# Side-chain replacements in an antibody Fv against a SelT/SelW/SelH family protein

The starting design is an antibody Fv that sits against the helices and adjoining loops of a SelT/SelW/SelH family protein from Alphaproteobacteria.

Target: MTKVDITFCRPCGYEKRAREAAAALKHALGLDAELHPGGGGIFEVRVNDGIVAKRTRGHFPDAAEIVEIVSQNLH

Starting design: VH: QVQLVQSGAEVKKPGASVKVSCKASGYGPNVLPRHWVRQAPGQGLEWMGYIFMINGKTSYHQNFKDRVTMTRDTSISTAYMELSRLRSDDTAVYYCARPGFKGKASPFGAIWGQGTTVTVSS VL: DIVMSQSPSSLSASVGDRVTITCKSSQSIYFSYFKANLLAWYQQKPGKSPKLLIYWASRLASGVPDRFSGSGSGTDFTLTISSLQPEDFATYYCQQDYDGVTFGQGTKLEIK

The two are predicted to dock like this:
């Protein structure tokens, strides 16, 4: 079974982005991502425990980008 | 690149069933949803439903839910659509299609099979 | 179902003409998570599978000539062919995938 996790910095205000990504993954791919609050500016998307997308300096992946990356890593 | 290849034409009598196959070549198609769309002669496109290849979950349009079964065999990258209790108005070309997420999130119909003609005649 | 209403049902035009086809949805198909209207346009020639032209209302699909363009938002959408070519003889369908999938009834384009 494919496992998708989103870890996000709650005090940074990233929860809205995490919920948007989870809803987009469900709509496009039928996947139920688990949401994990954290801190320290984190925003990471994992497929089967491997990071496939994350926030970096200068780039915050949006929901459409996350769906695309996750779909490419579902094997 | 990715191709969807469907099984050949079928001629059926009313009351019979038909099972159409849709095989993907190439990487990635095993997990993306496979949709089924039909087109009666001279008519428009009619969506029937989809199956998620990764887990086998299905969603059927209400017009077909009592007669359609969609299945898959991931070992050969193949989706199946079976329509039972056929009637003459089920005569149509049946297509499979899937999304293409390469480059951008796109609609389900980025990649189409060649179509399978099903003729239902008494 | 979200109803997709196309107009006109058919039209005839000459090579070089600008052609406009419209599509109206029975409700908004704006998907806020993608910040996009989930509207696609397809071209279908007799005996062939549909071919994707436009997605997200205005994005040109790979390999599609730039004489094809899409516009609109909310419920009202337009496909434009800026300079009609002989190979553009086909039937055109709009399609939403915001909630389930539905197609417009099609627009048959004939070239004089």
């Amino acid at each position: 079974m494919t496992k998708v996790d989103i870890t996000f910095c709650r005090p940074c205000g990233y929860e809205k982005r995490a919920r948007e990504a989870a809803a987009a993954l469900k709509h496009a791919l039928g996947l139920d991502a688990e949401l994990h609050p954290g801190g320290g500016g984190i925003f990471e998307v994992r497929v089967n425990d491997g990071i496939v997308a994350k926030r970096t300096r200068g780039h915050f992946p949006d929901a459409a980008e996350i769906v695309e990356i996750v779909s490419q890593n579902l094997h | 690149q990715v191709q969807l290849v469907q099984s050949g034409a079928e001629v059926k009598k009313p009351g019979a069933s038909v099972k159409v196959s849709c095989k993907a070549s190439g990487y990635g198609p095993n997990v993306l949803p496979r949709h089924w769309v039909r087109q009666a002669p001279g008519q428009g496109l009619e969506w029937m439903g989809y199956i998620f290849m990764i887990n086998g979950k299905t969603s059927y349009h209400q017009n077909f839910k009592d007669r359609v079964t969609m299945t898959r065999d991931t070992s050969i990258s193949t989706a199946y659509m079976e329509l039972s209790r056929l009637r003459s108005d089920d005569t149509a070309v049946y297509y499979c299609a899937r999304p293409g997420f390469k480059g951008k999130a796109s609609p389900f119909g980025a990649i189409w099979g060649q179509g399978t003609t099903v003729t239902v005649s008494s | 179902d979200i109803v997709m209403s196309q107009s006109p049902s058919s039209l005839s035009a000459s090579v070089g003409d600008r052609v406009t086809i419209t599509c109206k949805s029975s409700q908004s198909i704006y998907f806020s998570y993608f910040k996009a209207n989930l509207l696609a346009w397809y071209q279908q020639k007799p005996g062939k599978s549909p071919k994707l032209l436009i997605y997200w209302a205005s994005r040109l699909a790979s390999g599609v000539p730039d004489r094809f363009s899409g516009s609109g938002s909310g419920t009202d959408f337009t496909l434009t062919i800026s300079s009609l070519q002989p190979e553009d003889f086909a039937t055109y369908y709009c399609q939403q995938d915001y909630d389930g999938v539905t197609f417009g009834q099609g627009t048959k384009l004939e070239i004089k």

All structures and effects on binding described here come from computation, with no experiment behind them. Numbering runs sequentially along each chain.

Heavy-chain Val31 rests on target Leu74 and His75, Phe52 on target Leu29 and Gly30, and Ile54 on target Thr2, while the backbone at Gly103 and Lys104 hydrogen-bonds to target Glu68. The light chain contributes four aromatics: Phe31 on target His27, Tyr33 on target Glu20 and Ala23, Phe34 among target Ala24, Ala63, Ala64 and Val67, and Trp56 on target Ala64. Each variant is built from and compared with the template, meaning the best design so far.

## 1. Heavy-chain Val31 to Asp

Val31, in CDR-H1, lies against target Leu74 and His75. With Asp there, the variant matches the template in silico and is not kept. Asp reaches the same two residues, suggesting that this spot by the target's C-terminus is exposed enough to accept a charge.

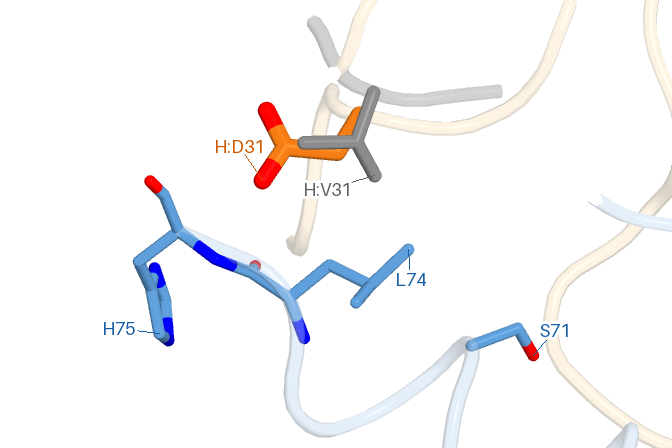
Heavy-chain Val31 (gray) to Asp (orange), with target Ser71, Leu74 and His75 in blue. Here and below, any dashes link polar atoms that lie close in one sampled model; only those that persist from model to model count as bonds in the text.

## 2. Heavy-chain Phe52 to Asn

The Phe52 ring in CDR-H2 covers target Leu29 and Gly30. The Asn variant underperforms in silico. It yields no reliable pose, but a small amide is probably a poor substitute for a flat, nonpolar face against this loop.

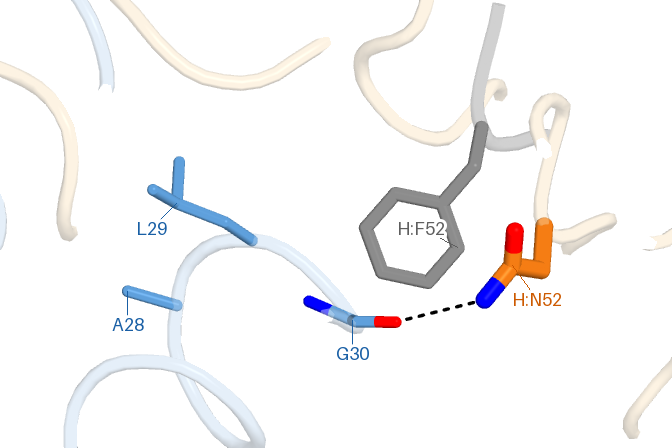
Heavy-chain Phe52 to Asn, beside target Ala28, Leu29 and Gly30.

## 3. Light-chain Phe31 to Tyr

This replacement adds a hydroxyl to the CDR-L1 ring lying on target His27. The computed result is about level, so Phe stays. Tyr keeps the His27 contact, and heavy-chain Ile54 now meets target Leu74. The ring itself appears to be enough.

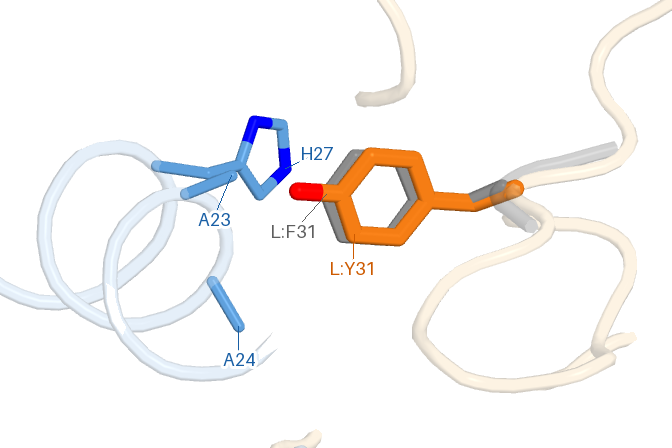
Light-chain Phe31 to Tyr, with target Ala23, Ala24 and His27.

## 4. Light-chain Leu38 to Gln

Leu38, also in CDR-L1, only grazes target His27. In silico, Gln underperforms the template, and the complex cannot be placed with confidence. So slight a contact hardly explains the loss; perhaps the leucine supports neighbouring loop residues.

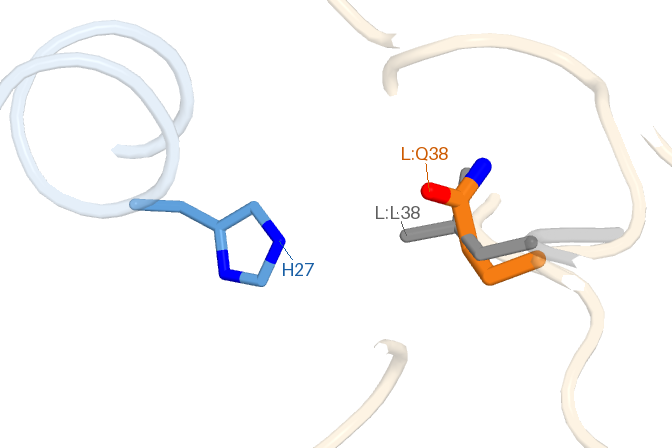
Light-chain Leu38 to Gln, near target His27.

## 5. Heavy-chain Gly100 to Leu

Gly100, in CDR-H3, has no lasting contact with the target. The Leu variant outperforms in silico and becomes the template. Leu makes no steady contact either, but neighbouring heavy-chain Phe101 gains packing against target Glu68. The benefit is probably indirect, with a less flexible residue steadying the loop.

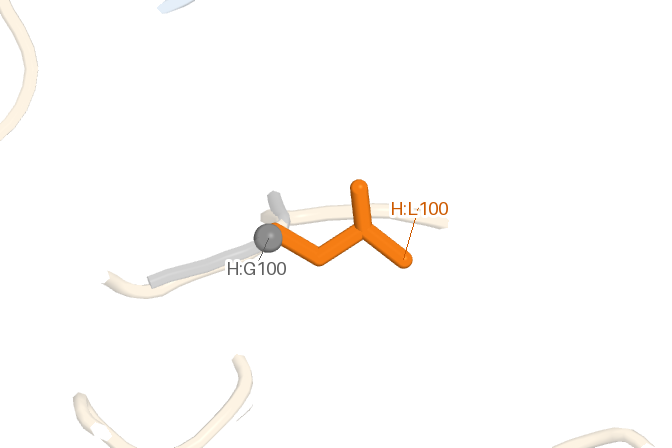
Heavy-chain Gly100 to Leu, with no target residue close enough to draw.

## 6. Heavy-chain Gly28 to Asn

Gly28 in CDR-H1 makes no consistent target contact. Asn performs on a par with the template in silico and is set aside. It hydrogen-bonds to the backbone of target Ser71, while heavy-chain Phe101 loses its packing on that serine, so the two changes may cancel.

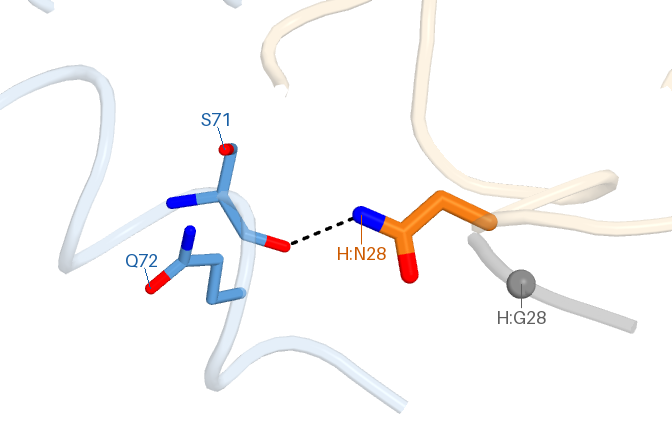
Heavy-chain Gly28 to Asn near target Ser71 and Gln72, with the old binder overlaid on the new pose.

## 7. Heavy-chain Ala105 to Arg

The methyl group of CDR-H3 Ala105 just brushes target Ala64. Arg underperforms by a wide margin in silico. There is no dependable pose to inspect, but a long, charged side chain may simply not fit so near the helix.

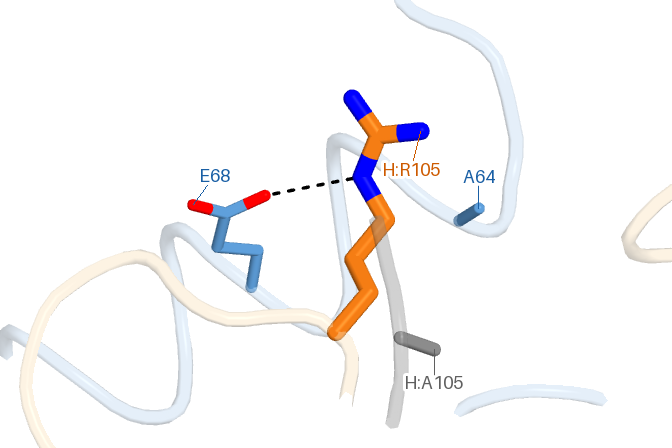
Heavy-chain Ala105 to Arg, with target Ala64 and Glu68.

## 8. Heavy-chain Leu32 to Gly

Leu32 in CDR-H1 lightly touches target Leu29 and Ser71. The Gly variant outperforms the template in silico and is carried forward. Gly skims target Ala28 and Leu29, and heavy-chain Val31 gains target Ser71. Meanwhile heavy-chain Ile54 comes off target Leu31, and heavy-chain Phe101 off target Glu68. This mixed exchange gives no clear explanation, though removing bulk may let the loop settle more comfortably.

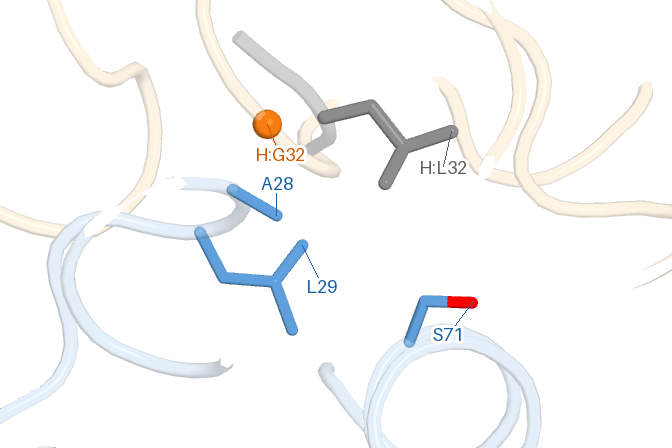
Heavy-chain Leu32 to Gly, with target Ala28, Leu29 and Ser71.

## 9. Heavy-chain Lys104 to Asn

Lys104 in CDR-H3 makes a backbone hydrogen bond to target Glu68. Asn leaves the in silico result essentially unchanged, and Lys remains. Only a glancing contact with Glu68 survives, which suggests that neither this bond nor the positive charge is essential.

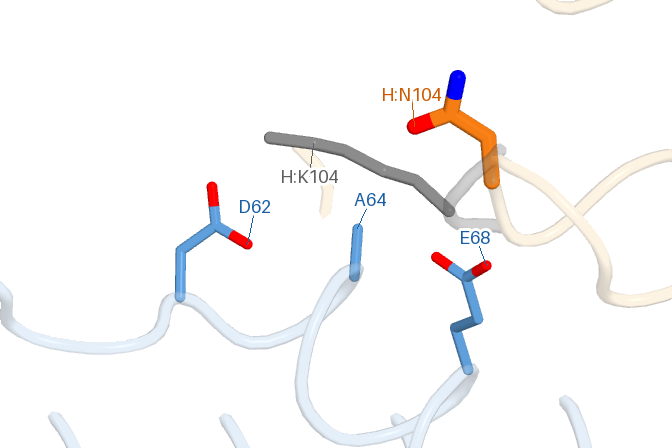
Heavy-chain Lys104 to Asn, with target Asp62, Ala64 and Glu68.

## 10. Heavy-chain Phe101 to Asn

From CDR-H3, Phe101 spans two target helices, touching Ala28 and Leu29 on one and Val67 and Ser71 on the other. The Asn variant underperforms heavily in silico. It scarcely reaches Ser71 and abandons the rest, although heavy-chain Phe52 picks up target Ala28. The likely cost is a hydrophobic patch left unfilled.

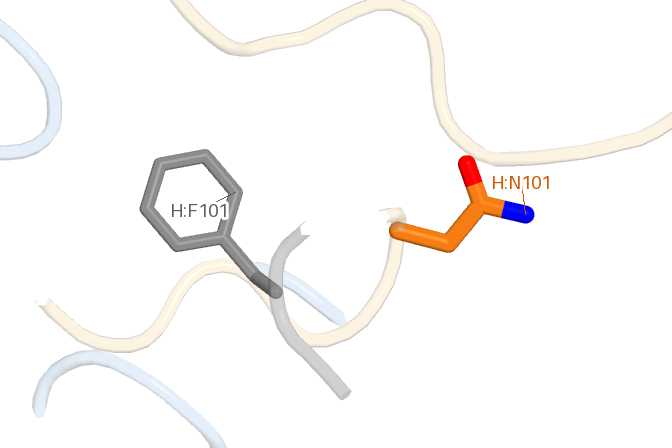
Heavy-chain Phe101 to Asn, with the old binder overlaid on the new pose and no target residue near enough to draw.

## 11. Heavy-chain Phe101 to Met

Here a flexible, nonpolar chain replaces the same ring on target Ala28, Leu29, Val67 and Ser71. Met underperforms in silico, though less severely than Asn. It holds Leu29 and Ser71 and adds a backbone hydrogen bond to the latter, which apparently cannot repay the loss of Ala28 and Val67.

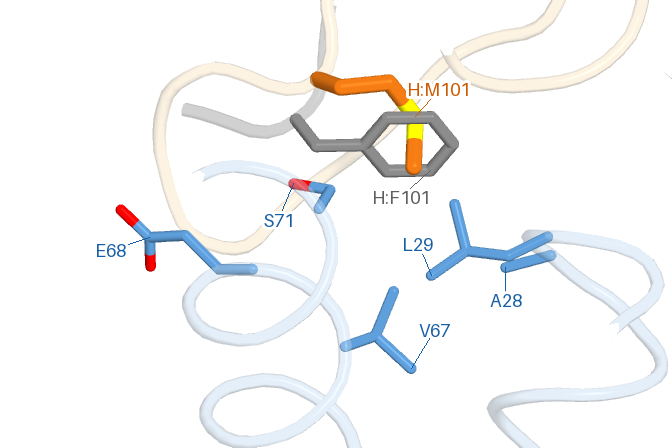
Heavy-chain Phe101 to Met, with target Ala28, Leu29, Val67, Glu68 and Ser71.

## 12. Heavy-chain Lys102 to Tyr

Lys102 in CDR-H3 makes marginal contact with target Glu68. In silico, Tyr roughly ties with the template and is not adopted. Its contact is just as marginal, so this side chain probably contributes little to the interface.

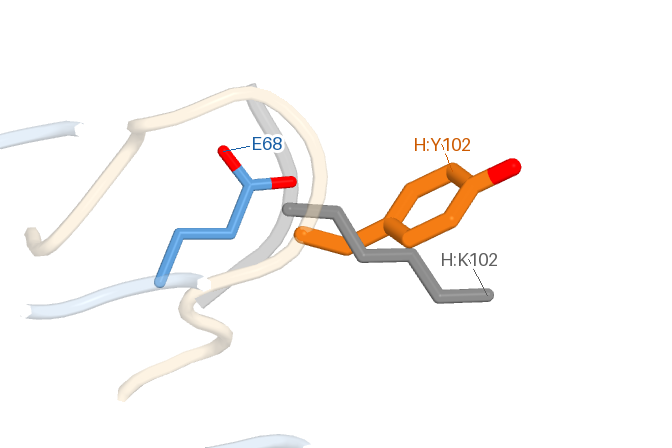
Heavy-chain Lys102 to Tyr, beside target Glu68.

## 13. Heavy-chain Phe101 to Ile

A branched aliphatic residue now takes the place of the ring that covers target Ala28, Leu29, Val67 and Ser71. This variant underperforms in silico, and Phe stays. Ile packs against Leu29 alone. Taken with Asn and Met, this suggests that hydrophobicity helps, but that spanning the whole patch takes the ring's breadth.

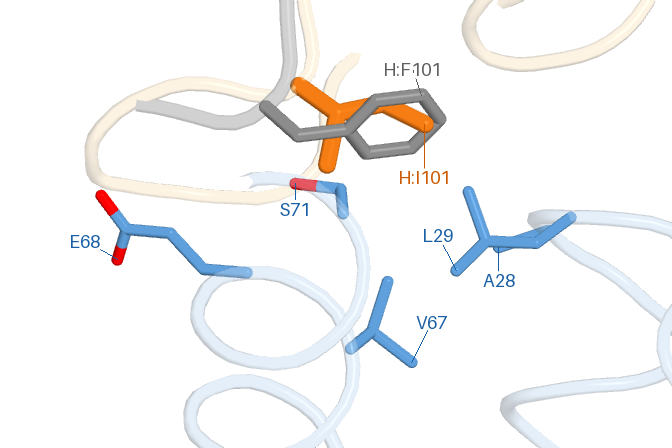
Heavy-chain Phe101 to Ile, with target Ala28, Leu29, Val67, Glu68 and Ser71.

## 14. Heavy-chain Phe52 to Tyr

The ring over target Leu29 and Gly30 acquires a hydroxyl. The result underperforms the template in silico. Tyr retains both contacts and even hydrogen-bonds to the backbone of target His27, so the contacts do not account for the loss. Stripping water from the hydroxyl may cost more than the bond returns.

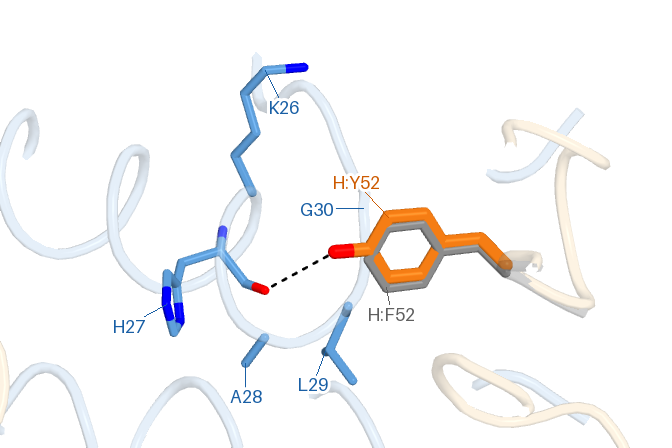
Heavy-chain Phe52 to Tyr, along target Lys26 through Gly30.

## 15. Light-chain Trp56 to Lys

In the template, CDR-L2 Trp56 touches target Ala64 only lightly. Lys underperforms in silico and finds no stable target contact. The indole may matter partly as support for nearby binder loops, a role that a flexible, charged chain would fill poorly.

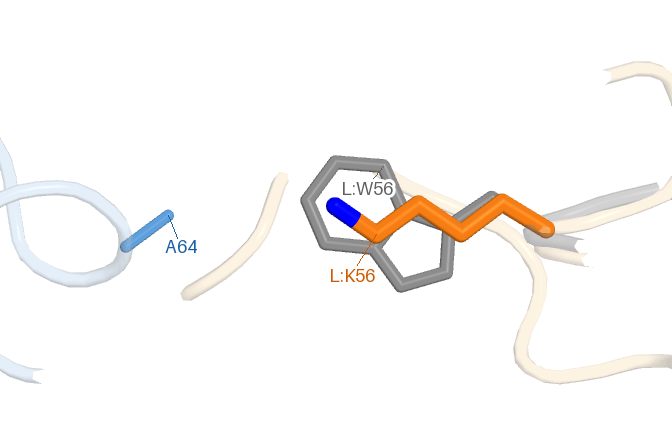
Light-chain Trp56 to Lys, near target Ala64.

## 16. Light-chain Tyr33 to Pro

Tyr33 in CDR-L1 lies across target Glu20 and Ala23. Pro outperforms it by a large margin in silico and joins the template. It keeps only the Glu20 contact, while light-chain Phe31 gains target Ala24. Proline restricts the backbone and is much smaller, so it plausibly holds the loop in a shape that sits closer to the helix.

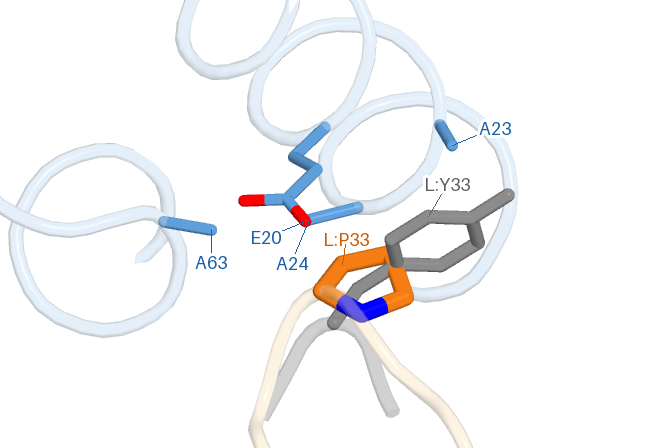
Light-chain Tyr33 to Pro, with target Glu20, Ala23, Ala24 and Ala63.

## 17. Heavy-chain Pro29 to Thr

Pro29 in CDR-H1 has no persistent target contact. The Thr variant comes out about even in silico, leaving the template unchanged. Thr does not engage the target either, and proline's rigidity seems dispensable here.

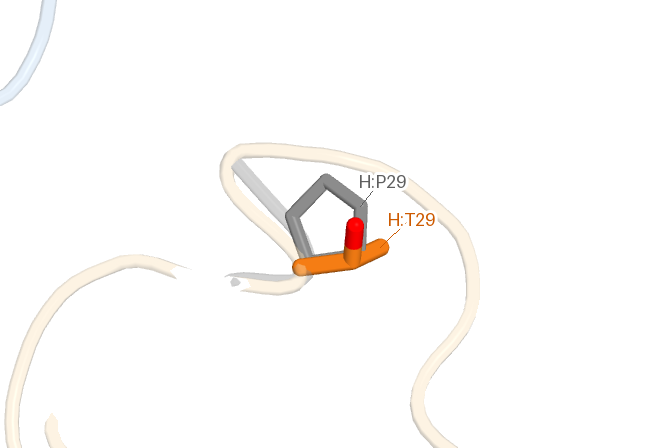
Heavy-chain Pro29 to Thr, with no target residue within drawing range.

## The best design and what the target wants

The best design combines heavy-chain Gly100 to Leu, heavy-chain Leu32 to Gly and light-chain Tyr33 to Pro. It far outperforms the starting design in silico, and its interface is confidently predicted.

Final design: VH: QVQLVQSGAEVKKPGASVKVSCKASGYGPNVGPRHWVRQAPGQGLEWMGYIFMINGKTSYHQNFKDRVTMTRDTSISTAYMELSRLRSDDTAVYYCARPLFKGKASPFGAIWGQGTTVTVSS VL: DIVMSQSPSSLSASVGDRVTITCKSSQSIYFSPFKANLLAWYQQKPGKSPKLLIYWASRLASGVPDRFSGSGSGTDFTLTISSLQPEDFATYYCQQDYDGVTFGQGTKLEIK

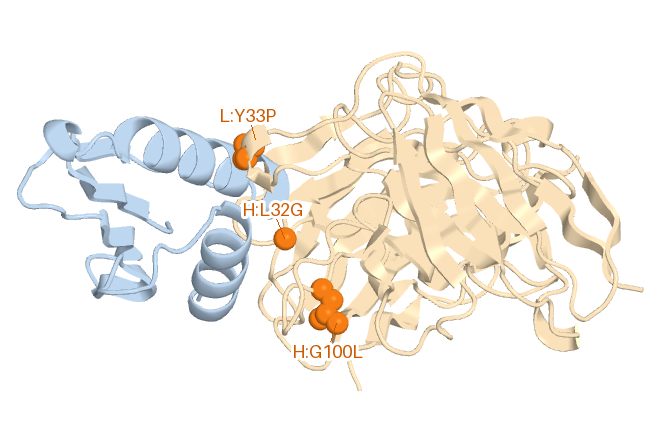
The final complex, with the target pale blue, the binder pale orange and side chains that differ from the start as orange spheres.

The predictions favor nonpolar rings at the centre of the site. Heavy-chain Phe101 bridges target Ala28, Leu29, Val67 and Ser71, heavy-chain Phe52 covers target Leu29 and Gly30, and each beats every alternative tried. Light-chain position 31 accepts Phe or Tyr against target His27, and light-chain Trp56 is preferred to Lys by target Ala64. Light-chain Phe34 also spans both helices, though it is never varied.

Polar contacts, likewise untested, ring the modelled core. Heavy-chain Lys57 forms a salt bridge with target Asp32, despite the like charge of target Lys26 nearby, and light-chain Lys35 pairs with target Glu20. Hydrogen bonds involving backbone link heavy-chain Asn55, heavy-chain Gly103 and light-chain Asp97 to target Gly30, Glu68 and His27, respectively.

Within the loops, the predictions favor heavy-chain Leu100 and Gly32 and light-chain Pro33, probably for how they position their neighbours. They argue against giving up the ring at heavy-chain 101, adding polarity at heavy-chain 52 or light-chain 38, and placing a long, positively charged side chain at heavy-chain 105 or light-chain 56.